Target, a bacterial HxlR-family transcriptional regulator: MSTKNLYDGSCRIINSLNIISGKWKLPILCKLSPGNIRYNELKRQVRGITNIMLTRSLQELASHGLVVRIQHSNIPPHVEYGLTEHGKKLIPALDALKKWGEEQADFEQHEIKGYK

Starting antibody Fv, numbered sequentially along each chain: VH: QVQLPESGPRLVKPSETLSLTCSVSGESTYDDTDEFTWIRQHPGKGLEWIGNIYPDGYTEYSPSLKTRLTISIDTSKNQFYLRLNSATAADTAVYYCARFGVTLDDGNNTLHYEMVWGQGTTVTVSS VL: DIVMTQSPLSLPVTPGEPASISCRSSQSLLEDDDINALDWYLQKPGQSPQLLIYLASNRASGVPDRFSGSGSGTYFTLKISRVEAEDVGVYYCMQSFQAPLTFGQGTKVEIK

Backbone model:
Amino acid sequence: MSTKNLYDGSCRIINSLNIISGKWKLPILCKLSPGNIRYNELKRQVRGITNIMLTRSLQELASHGLVVRIQHSNIPPHVEYGLTEHGKKLIPALDALKKWGEEQADFEQHEIKGYK
Amino acid sequence: QVQLPESGPRLVKPSETLSLTCSVSGESTYDDTDEFTWIRQHPGKGLEWIGNIYPDGYTEYSPSLKTRLTISIDTSKNQFYLRLNSATAADTAVYYCARFGVTLDDGNNTLHYEMVWGQGTTVTVSS
Amino acid sequence: DIVMTQSPLSLPVTPGEPASISCRSSQSLLEDDDINALDWYLQKPGQSPQLLIYLASNRASGVPDRFSGSGSGTYFTLKISRVEAEDVGVYYCMQSFQAPLTFGQGTKVEIK
Repeated sequence: MSTKNLYDGSCRIINSLNIISGKWKLPILCKLSPGNIRYNELKRQVRGITNIMLTRSLQELASHGLVVRIQHSNIPPHVEYGLTEHGKKLIPALDALKKWGEEQADFEQHEIKGYK
Repeated sequence: QVQLPESGPRLVKPSETLSLTCSVSGESTYDDTDEFTWIRQHPGKGLEWIGNIYPDGYTEYSPSLKTRLTISIDTSKNQFYLRLNSATAADTAVYYCARFGVTLDDGNNTLHYEMVWGQGTTVTVSS
Repeated sequence: DIVMTQSPLSLPVTPGEPASISCRSSQSLLEDDDINALDWYLQKPGQSPQLLIYLASNRASGVPDRFSGSGSGTYFTLKISRVEAEDVGVYYCMQSFQAPLTFGQGTKVEIK
């Protein structure tokens, strides 16, 4: 899957972002970064996600080698999701983006809206 | 195989609590992805989602009903419940319970999508 | 809340002819380029709703191949290639993209 690339396709950042694009994938990755988590707890932490969107998003992230499904028992089923070793390499990039986003919000508060 | 009969009083007086039980019958096992749902249908109108509950008791409620709504589950009895406080005539409807599950299929990357509805029970709120 | 709007609301049909129902959402239901969180249900007279199509285009188990779904983003279509008498009832679209789950108003399909 890919979105239409308005550039010539040589920008590795654009191609990388397409893998994790959409409303739900980044929130899911952020919630998986501290460690493995059960399906229903992950659903609870990603506010507003539906069961089918969580399942489909996890399937897509797994198809790119970023997420792994870990089944602990069959009866009763006990399943967790976590980042693969490859997926963990994405975390420093997400942390950098998160930090920049906090700085951007502060910049907009002081430079655009003025002091309160 | 799996059936979800709804039960409870069919007539409820205004200001009282509307209470329904959904019994899950047939062969079934619960897992973390199972989602139990209440949906209602007003006379001559469409469907309205009420809320969800999971086997561990986590709930999600429709914003329009949230202040009056409680959904609970007892997995040892294979039952989940709807309580809607302060009933009014606007709560007159057919109430459905449903079980929804989606799992990934190994090897083929195929979703298993499953939705089983109860037969519905009519609740009338009238003085 | 995502508002779902169906058209038409009433659809008289002749058995053997095709039928088409559309559904629009107030915002995109598309995740990535290919996941559209739009489902179709049929409620036959006197019955509870049953799932026909999930994720815009996938037929549920046991659903005849005369039913097909298509569309993306904010506009979706359910088609019945040859209507049979047993296909009468009310058809609903539903978005499963985000909570709260919301339904279209329904399209009543009946034999004229």

All structures and binding outcomes here were computed, not measured.

## Variant 1: VH Y54→F/E60→N

VH Y54 hydrogen-bonded to and packed on target K43, and VH E60 formed a salt bridge with it. The pair appeared to impair predicted binding. VH F54 kept the packing, but VH N60 made no steady contact, so losing both polar links to the lysine probably hurt.

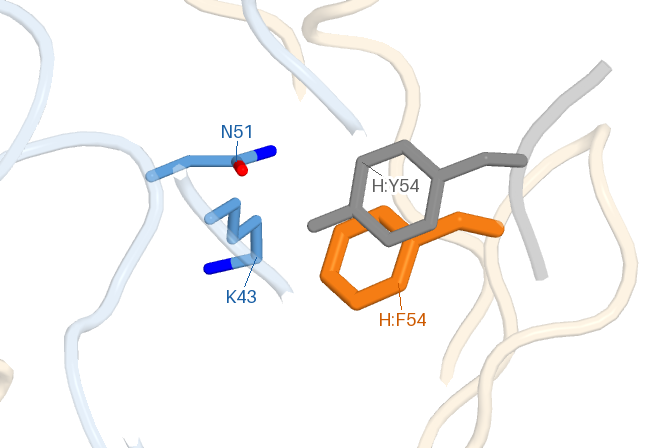
VH Y54→F near target K43 and N51, with the old side chain gray, the new one orange and target residues blue. In every panel, a dashed line is a polar contact in that particular model; the discussion ignores those that don't recur across predictions.

## Variant 2: VH Y30→F/L104→F, VL D32→E

VH Y30 and L104 grazed target P77 and Q59, respectively. VL D32 hydrogen-bonded to target S21 and paired with K25, close to the like-charged E60. The mutations weakened predicted binding. Both phenylalanines packed on those neighbors, but the pose shifted and VL E32 moved to target G22, K23 and M53. Losing the aspartate's bonds may have outweighed the packing.

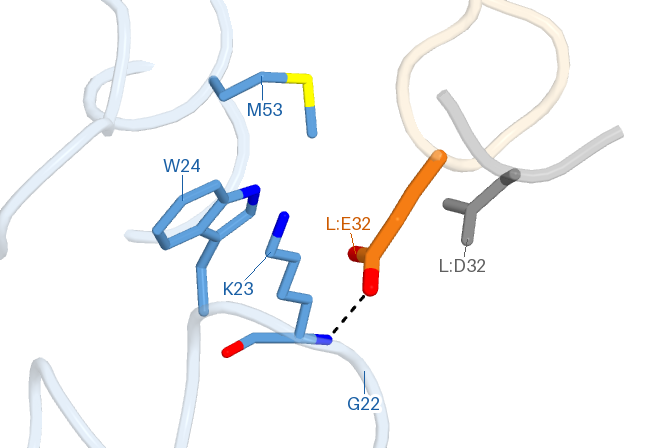
VL D32→E near target G22, K23, W24 and M53, with the old binder laid onto the new pose.

## Variant 3: VH Y30→V/Y54→L/Y58→K

VH Y30 brushed target P77, VH Y54 bonded to target K43, and VH Y58 lay against target R44. Modelled binding deteriorated. VH L54 and K58 still packed, but the hydrogen bonds to target K43 and N40 disappeared. A lysine beside an arginine may also have been repulsive.

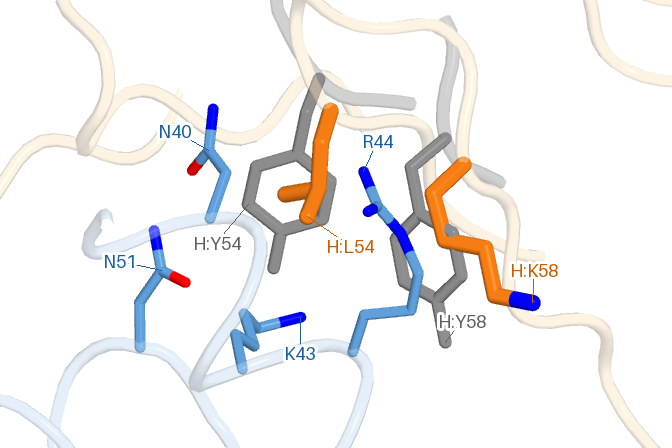
VH Y54→L/Y58→K near target N40, K43, R44 and N51.

## Variant 4: VL Q98→E

VL Q98 hydrogen-bonded to target K23 and packed on W24. The predicted verdict was a gain, and this became the parent. Glutamate, nearly identical in shape, kept the packing and turned the hydrogen bond into a salt bridge, the likely source of the gain.

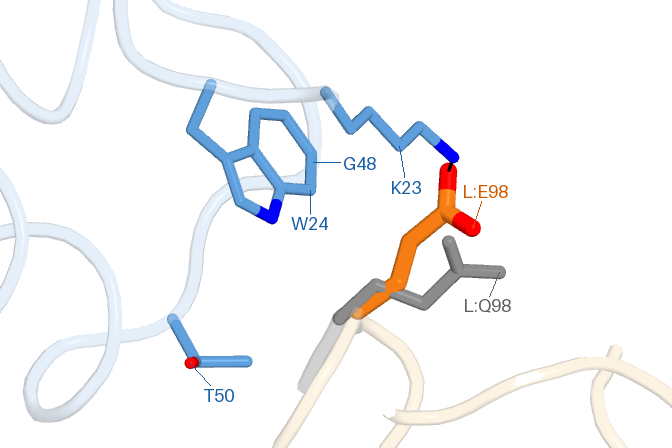
VL Q98→E near target K23, W24, G48 and T50.

## Variant 5: VH E35→S, VL S96→F

VH E35 lightly touched target K43 and N51, and VL S96 made a backbone hydrogen bond to target T50. Relative to the parent, the computed interaction was far weaker. VL F96 kept that bond and packed on target I52 and M53, but VH L111 and VL L55 lost hold of I52. The ring may have displaced them, though removing the VH acid could also have mattered.

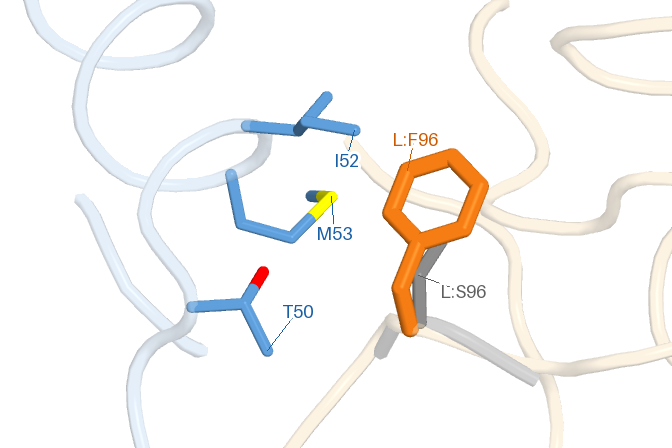
VL S96→F near target T50, I52 and M53.

## Variant 6: VH E35→Q, VL S96→Y

The same residues, bordering target K43, N51 and T50, became glutamine and tyrosine. This appeared to impair predicted binding severely. No reliable pose emerged, leaving crowding at VL 96 and the lost charge as unconfirmed explanations.

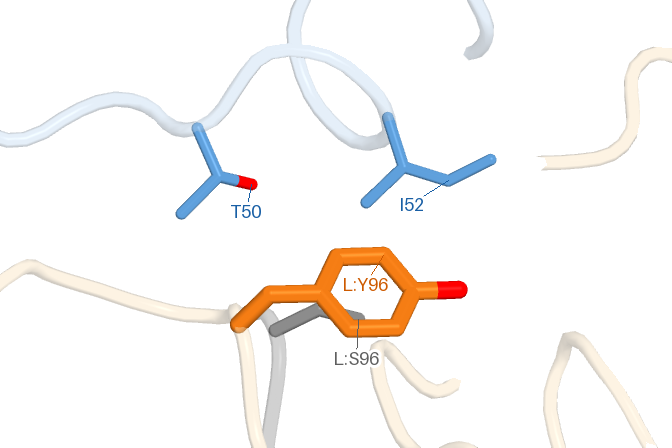
VL S96→Y near target T50 and I52, with the variant laid onto the earlier design's pose.

## Variant 7: VL S28→F/L55→W/F97→I

VL S28 grazed target M1, and VL L55 packed on target I52. VL F97 lay against target K23, W24 and M53, with a backbone bond to W24. The mutations greatly weakened predicted binding. The complex could not be placed confidently, so contacts could not show which was responsible.

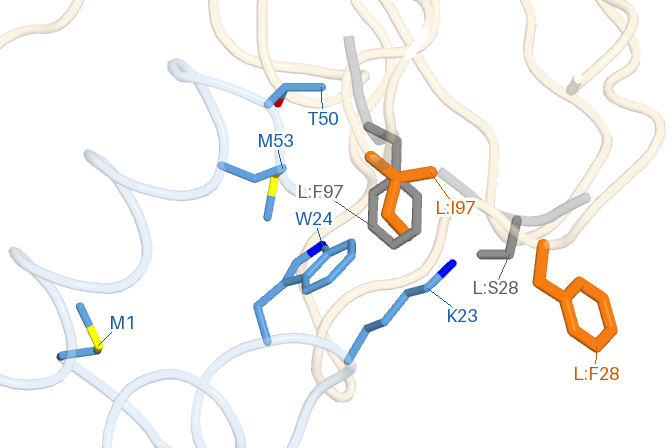
VL F97→I/S28→F near target M1, K23, W24, T50 and M53.

## Variant 8: VH T110→N/L111→F

VH T110 skimmed target Q59, and VH L111 packed on target I52. Modelled binding remained comparable, and the parent stayed. VH F111 spread across target I52, T55, R56 and Q59, suggesting room for a ring but little reward for it.

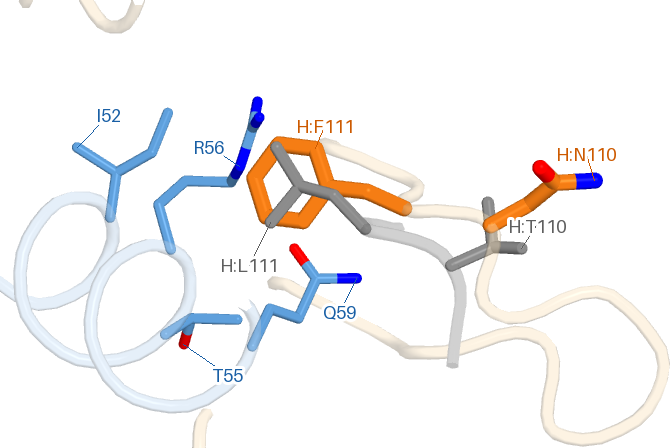
VH L111→F/T110→N near target I52, T55, R56 and Q59.

## Variant 9: VH E35→Y

VH E35 sat at the fringe of target K43 and N51. The predicted verdict was a loss. Tyrosine packed on target N51, while VH D32 stopped packing on target N40. Every replacement tried here removed the charge, so an acid near the lysine may have mattered despite its faint contact.

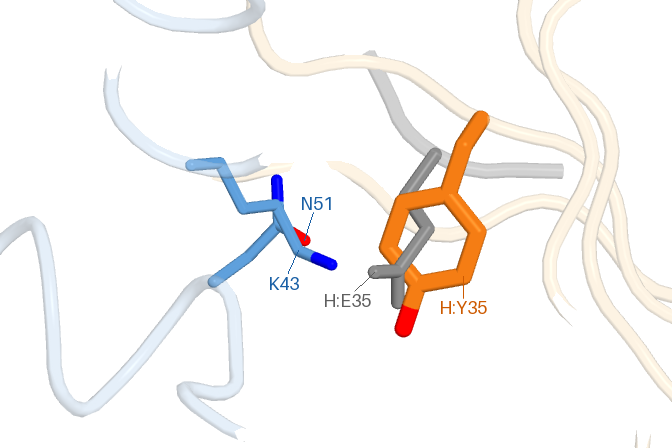
VH E35→Y near target K43 and N51.

## Variant 10: VL E98→Y

VL E98 formed a salt bridge with target K23 and packed on W24. Tyrosine made the computed interaction much weaker than the parent's. It packed on target K23, W24 and G48, but the salt bridge was gone. Charge pairing apparently counted for more than bulk.

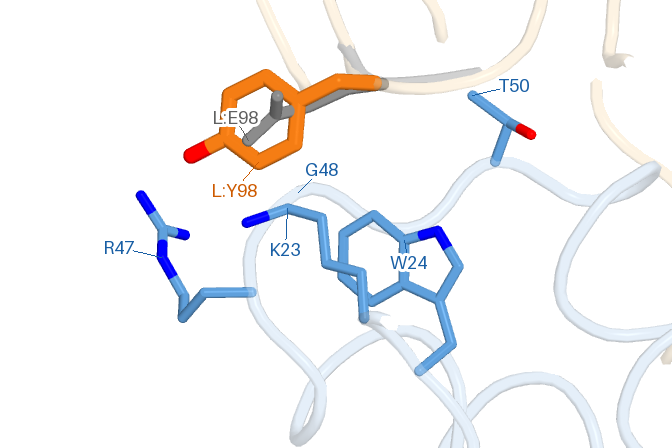
VL E98→Y near target K23, W24, R47, G48 and T50.

## Variant 11: VH T110→N, VL F97→S

VH T110 grazed target Q59, while VL F97 covered target K23, W24 and M53. The pair appeared to impair predicted binding sharply. VL S97 hardly reached those residues, and the backbone bond to target W24 was lost. Since VH T110→N was tolerated in variant 8, removing the ring was the likelier cause.

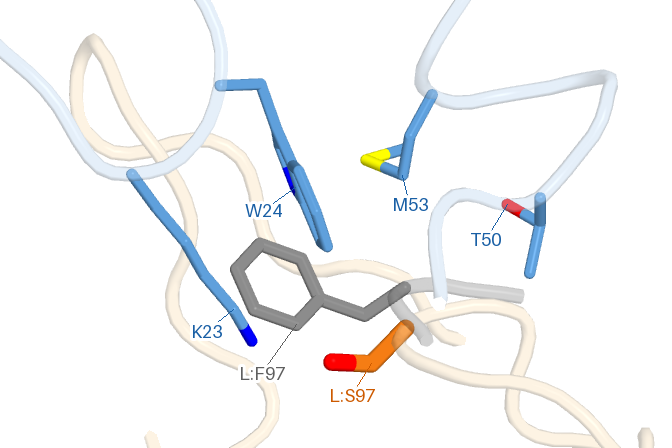
VL F97→S near target K23, W24, T50 and M53.

## Variant 12: VL D34→S/A99→L

VL D34 brushed target R56, and VL A99 packed on target G48 with a backbone-to-backbone hydrogen bond. The mutations improved predicted binding, and both were carried forward. VL L99 kept those contacts and also reached target T50, while VL S34 had no steady partner. The added packing plausibly helped, though neither mutation was tested alone.

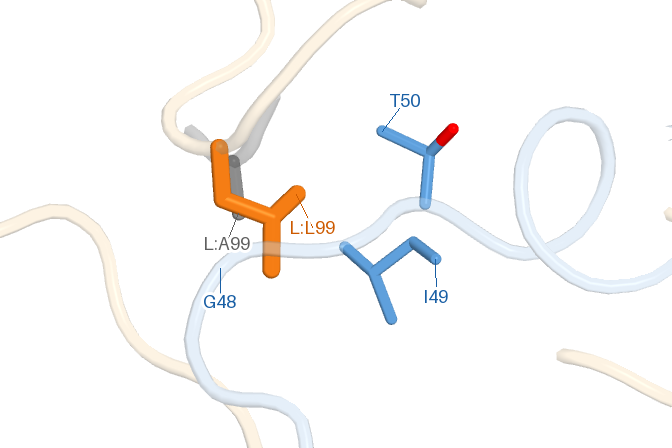
VL A99→L near target G48, I49 and T50.

## Variant 13: VL I35→F

VL I35 packed on target M53 and R56. Modelled binding remained comparable, so the parent was kept. Phenylalanine held both contacts and extended to target E60, suggesting that either hydrophobic side chain could cover this patch.

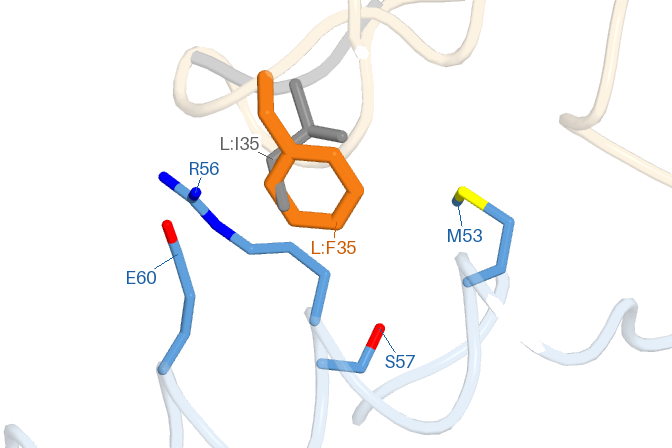
VL I35→F near target M53, R56, S57 and E60.

## Variant 14: VH E114→D, VL I35→F/A37→G

VH E114 had no steady target contact. VL I35 packed on target M53 and R56, and VL A37 on M53. The predicted verdict was a gain, and all three entered the parent. VL F35 now also reached target S57, VL G37 scarcely touched target M53, and VL E31 gained a bond to the target K25 backbone. Since the phenylalanine alone was neutral, glycine may have let it settle better, although VH D114 could have acted indirectly.

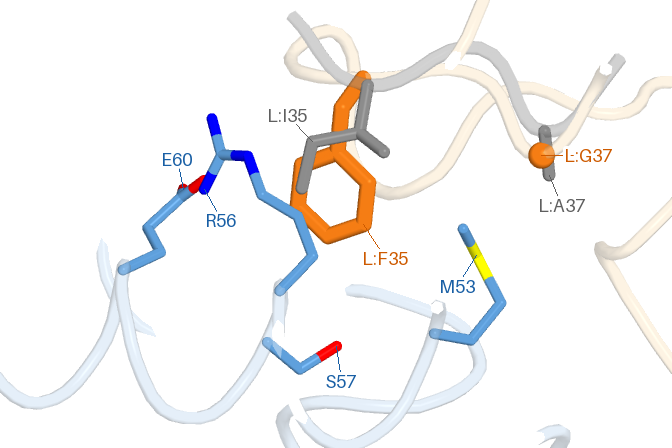
VL I35→F/A37→G near target M53, R56, S57 and E60.

## Variant 15: VH V102→L

VH V102 packed on target I52 and T55, with a backbone bond to T55. Leucine made the computed interaction neither stronger nor weaker, and the parent stayed. It traded target I52 for N51 and lost the bond, while new packing elsewhere may have compensated.

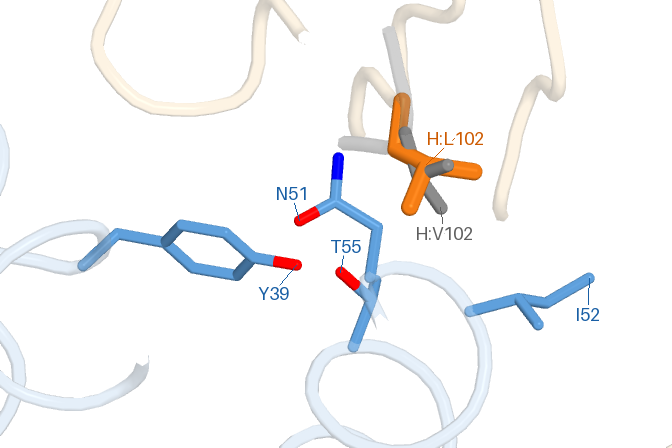
VH V102→L near target Y39, N51, I52 and T55.

## Variant 16: VH G57→D/V102→L

VH G57 had no steady partner, and VH V102 rested on target I52 and T55. The pair appeared to have no effect on predicted binding and was not kept. VH L102 packed only on target T55, and VH D57 found no steady contact to use its charge.

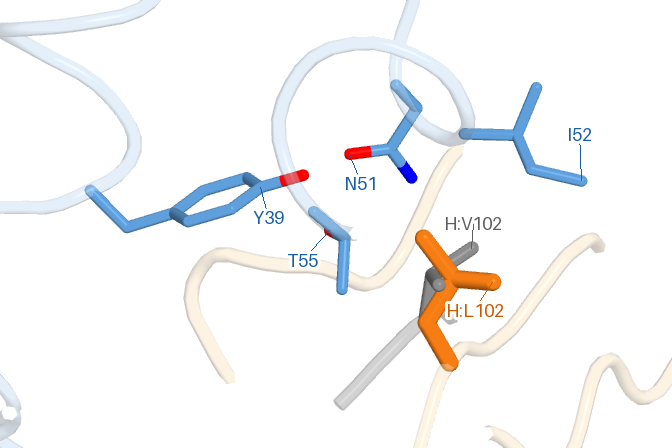
VH V102→L beside target Y39, N51, I52 and T55.

## Variant 17: VH T33→D/Y54→F/D106→E

VH T33 packed on target Y39 and made a backbone bond to N51. VH Y54 hydrogen-bonded to target K43 and N51, and VH D106 paired with target R69. The mutations left predicted binding about the same and were not kept. Those polar links vanished, but VH E35 formed a salt bridge with target K43, perhaps compensating. This hinted that losing VH E60 was the larger cost in variant 1.

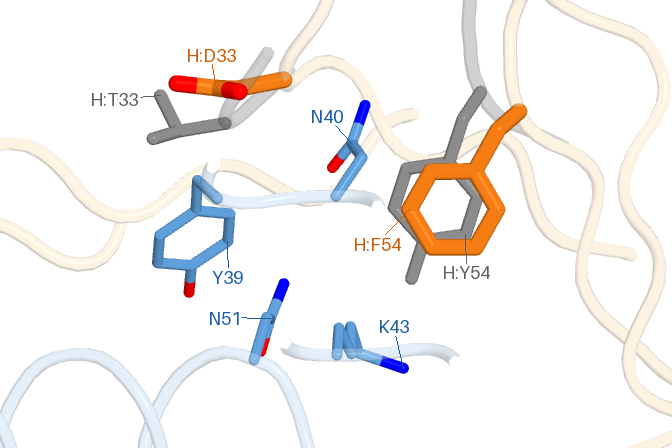
VH Y54→F/T33→D near target Y39, N40, K43 and N51.

## What the target wants

Variant 14 was the best design, carrying VH E114→D and VL D34→S/I35→F/A37→G/Q98→E/A99→L. It had a confidently modelled interface and was predicted to bind far better than the start.

Final sequence: VH: QVQLPESGPRLVKPSETLSLTCSVSGESTYDDTDEFTWIRQHPGKGLEWIGNIYPDGYTEYSPSLKTRLTISIDTSKNQFYLRLNSATAADTAVYYCARFGVTLDDGNNTLHYDMVWGQGTTVTVSS VL: DIVMTQSPLSLPVTPGEPASISCRSSQSLLEDDSFNGLDWYLQKPGQSPQLLIYLASNRASGVPDRFSGSGSGTYFTLKISRVEAEDVGVYYCMQSFELPLTFGQGTKVEIK

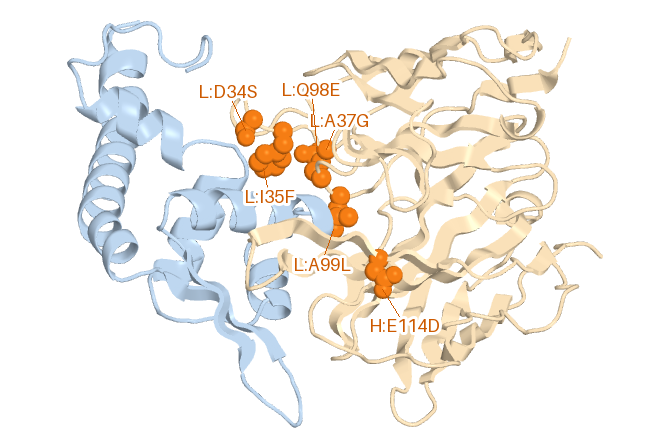
The final complex, with the target pale blue, the binder pale orange and side chains that differ from the start as orange spheres.

The predictions favored acids facing the target's basic residues. The clearest case was VL E98 at target K23, followed by VH E35 and E60 near target K43 and VL D32 at target K25. VH D32 and D56 also paired with target R38 and R44, though neither was varied.

They also favored hydrophobic cover: an aromatic VL F97 against target W24 and M53, VL L99 over target G48 and T50, and VL F35, together with G37, by target M53 and R56. Around target I52 and T55, VH 102 accepted valine or leucine, and VH 111 leucine or phenylalanine.

The predictions argued against removing the acids near target K23 and K43, shrinking VL F97 and, less certainly, putting a ring at VL 96 or a lysine beside target R44. Extra packing alone did not reliably improve predicted binding.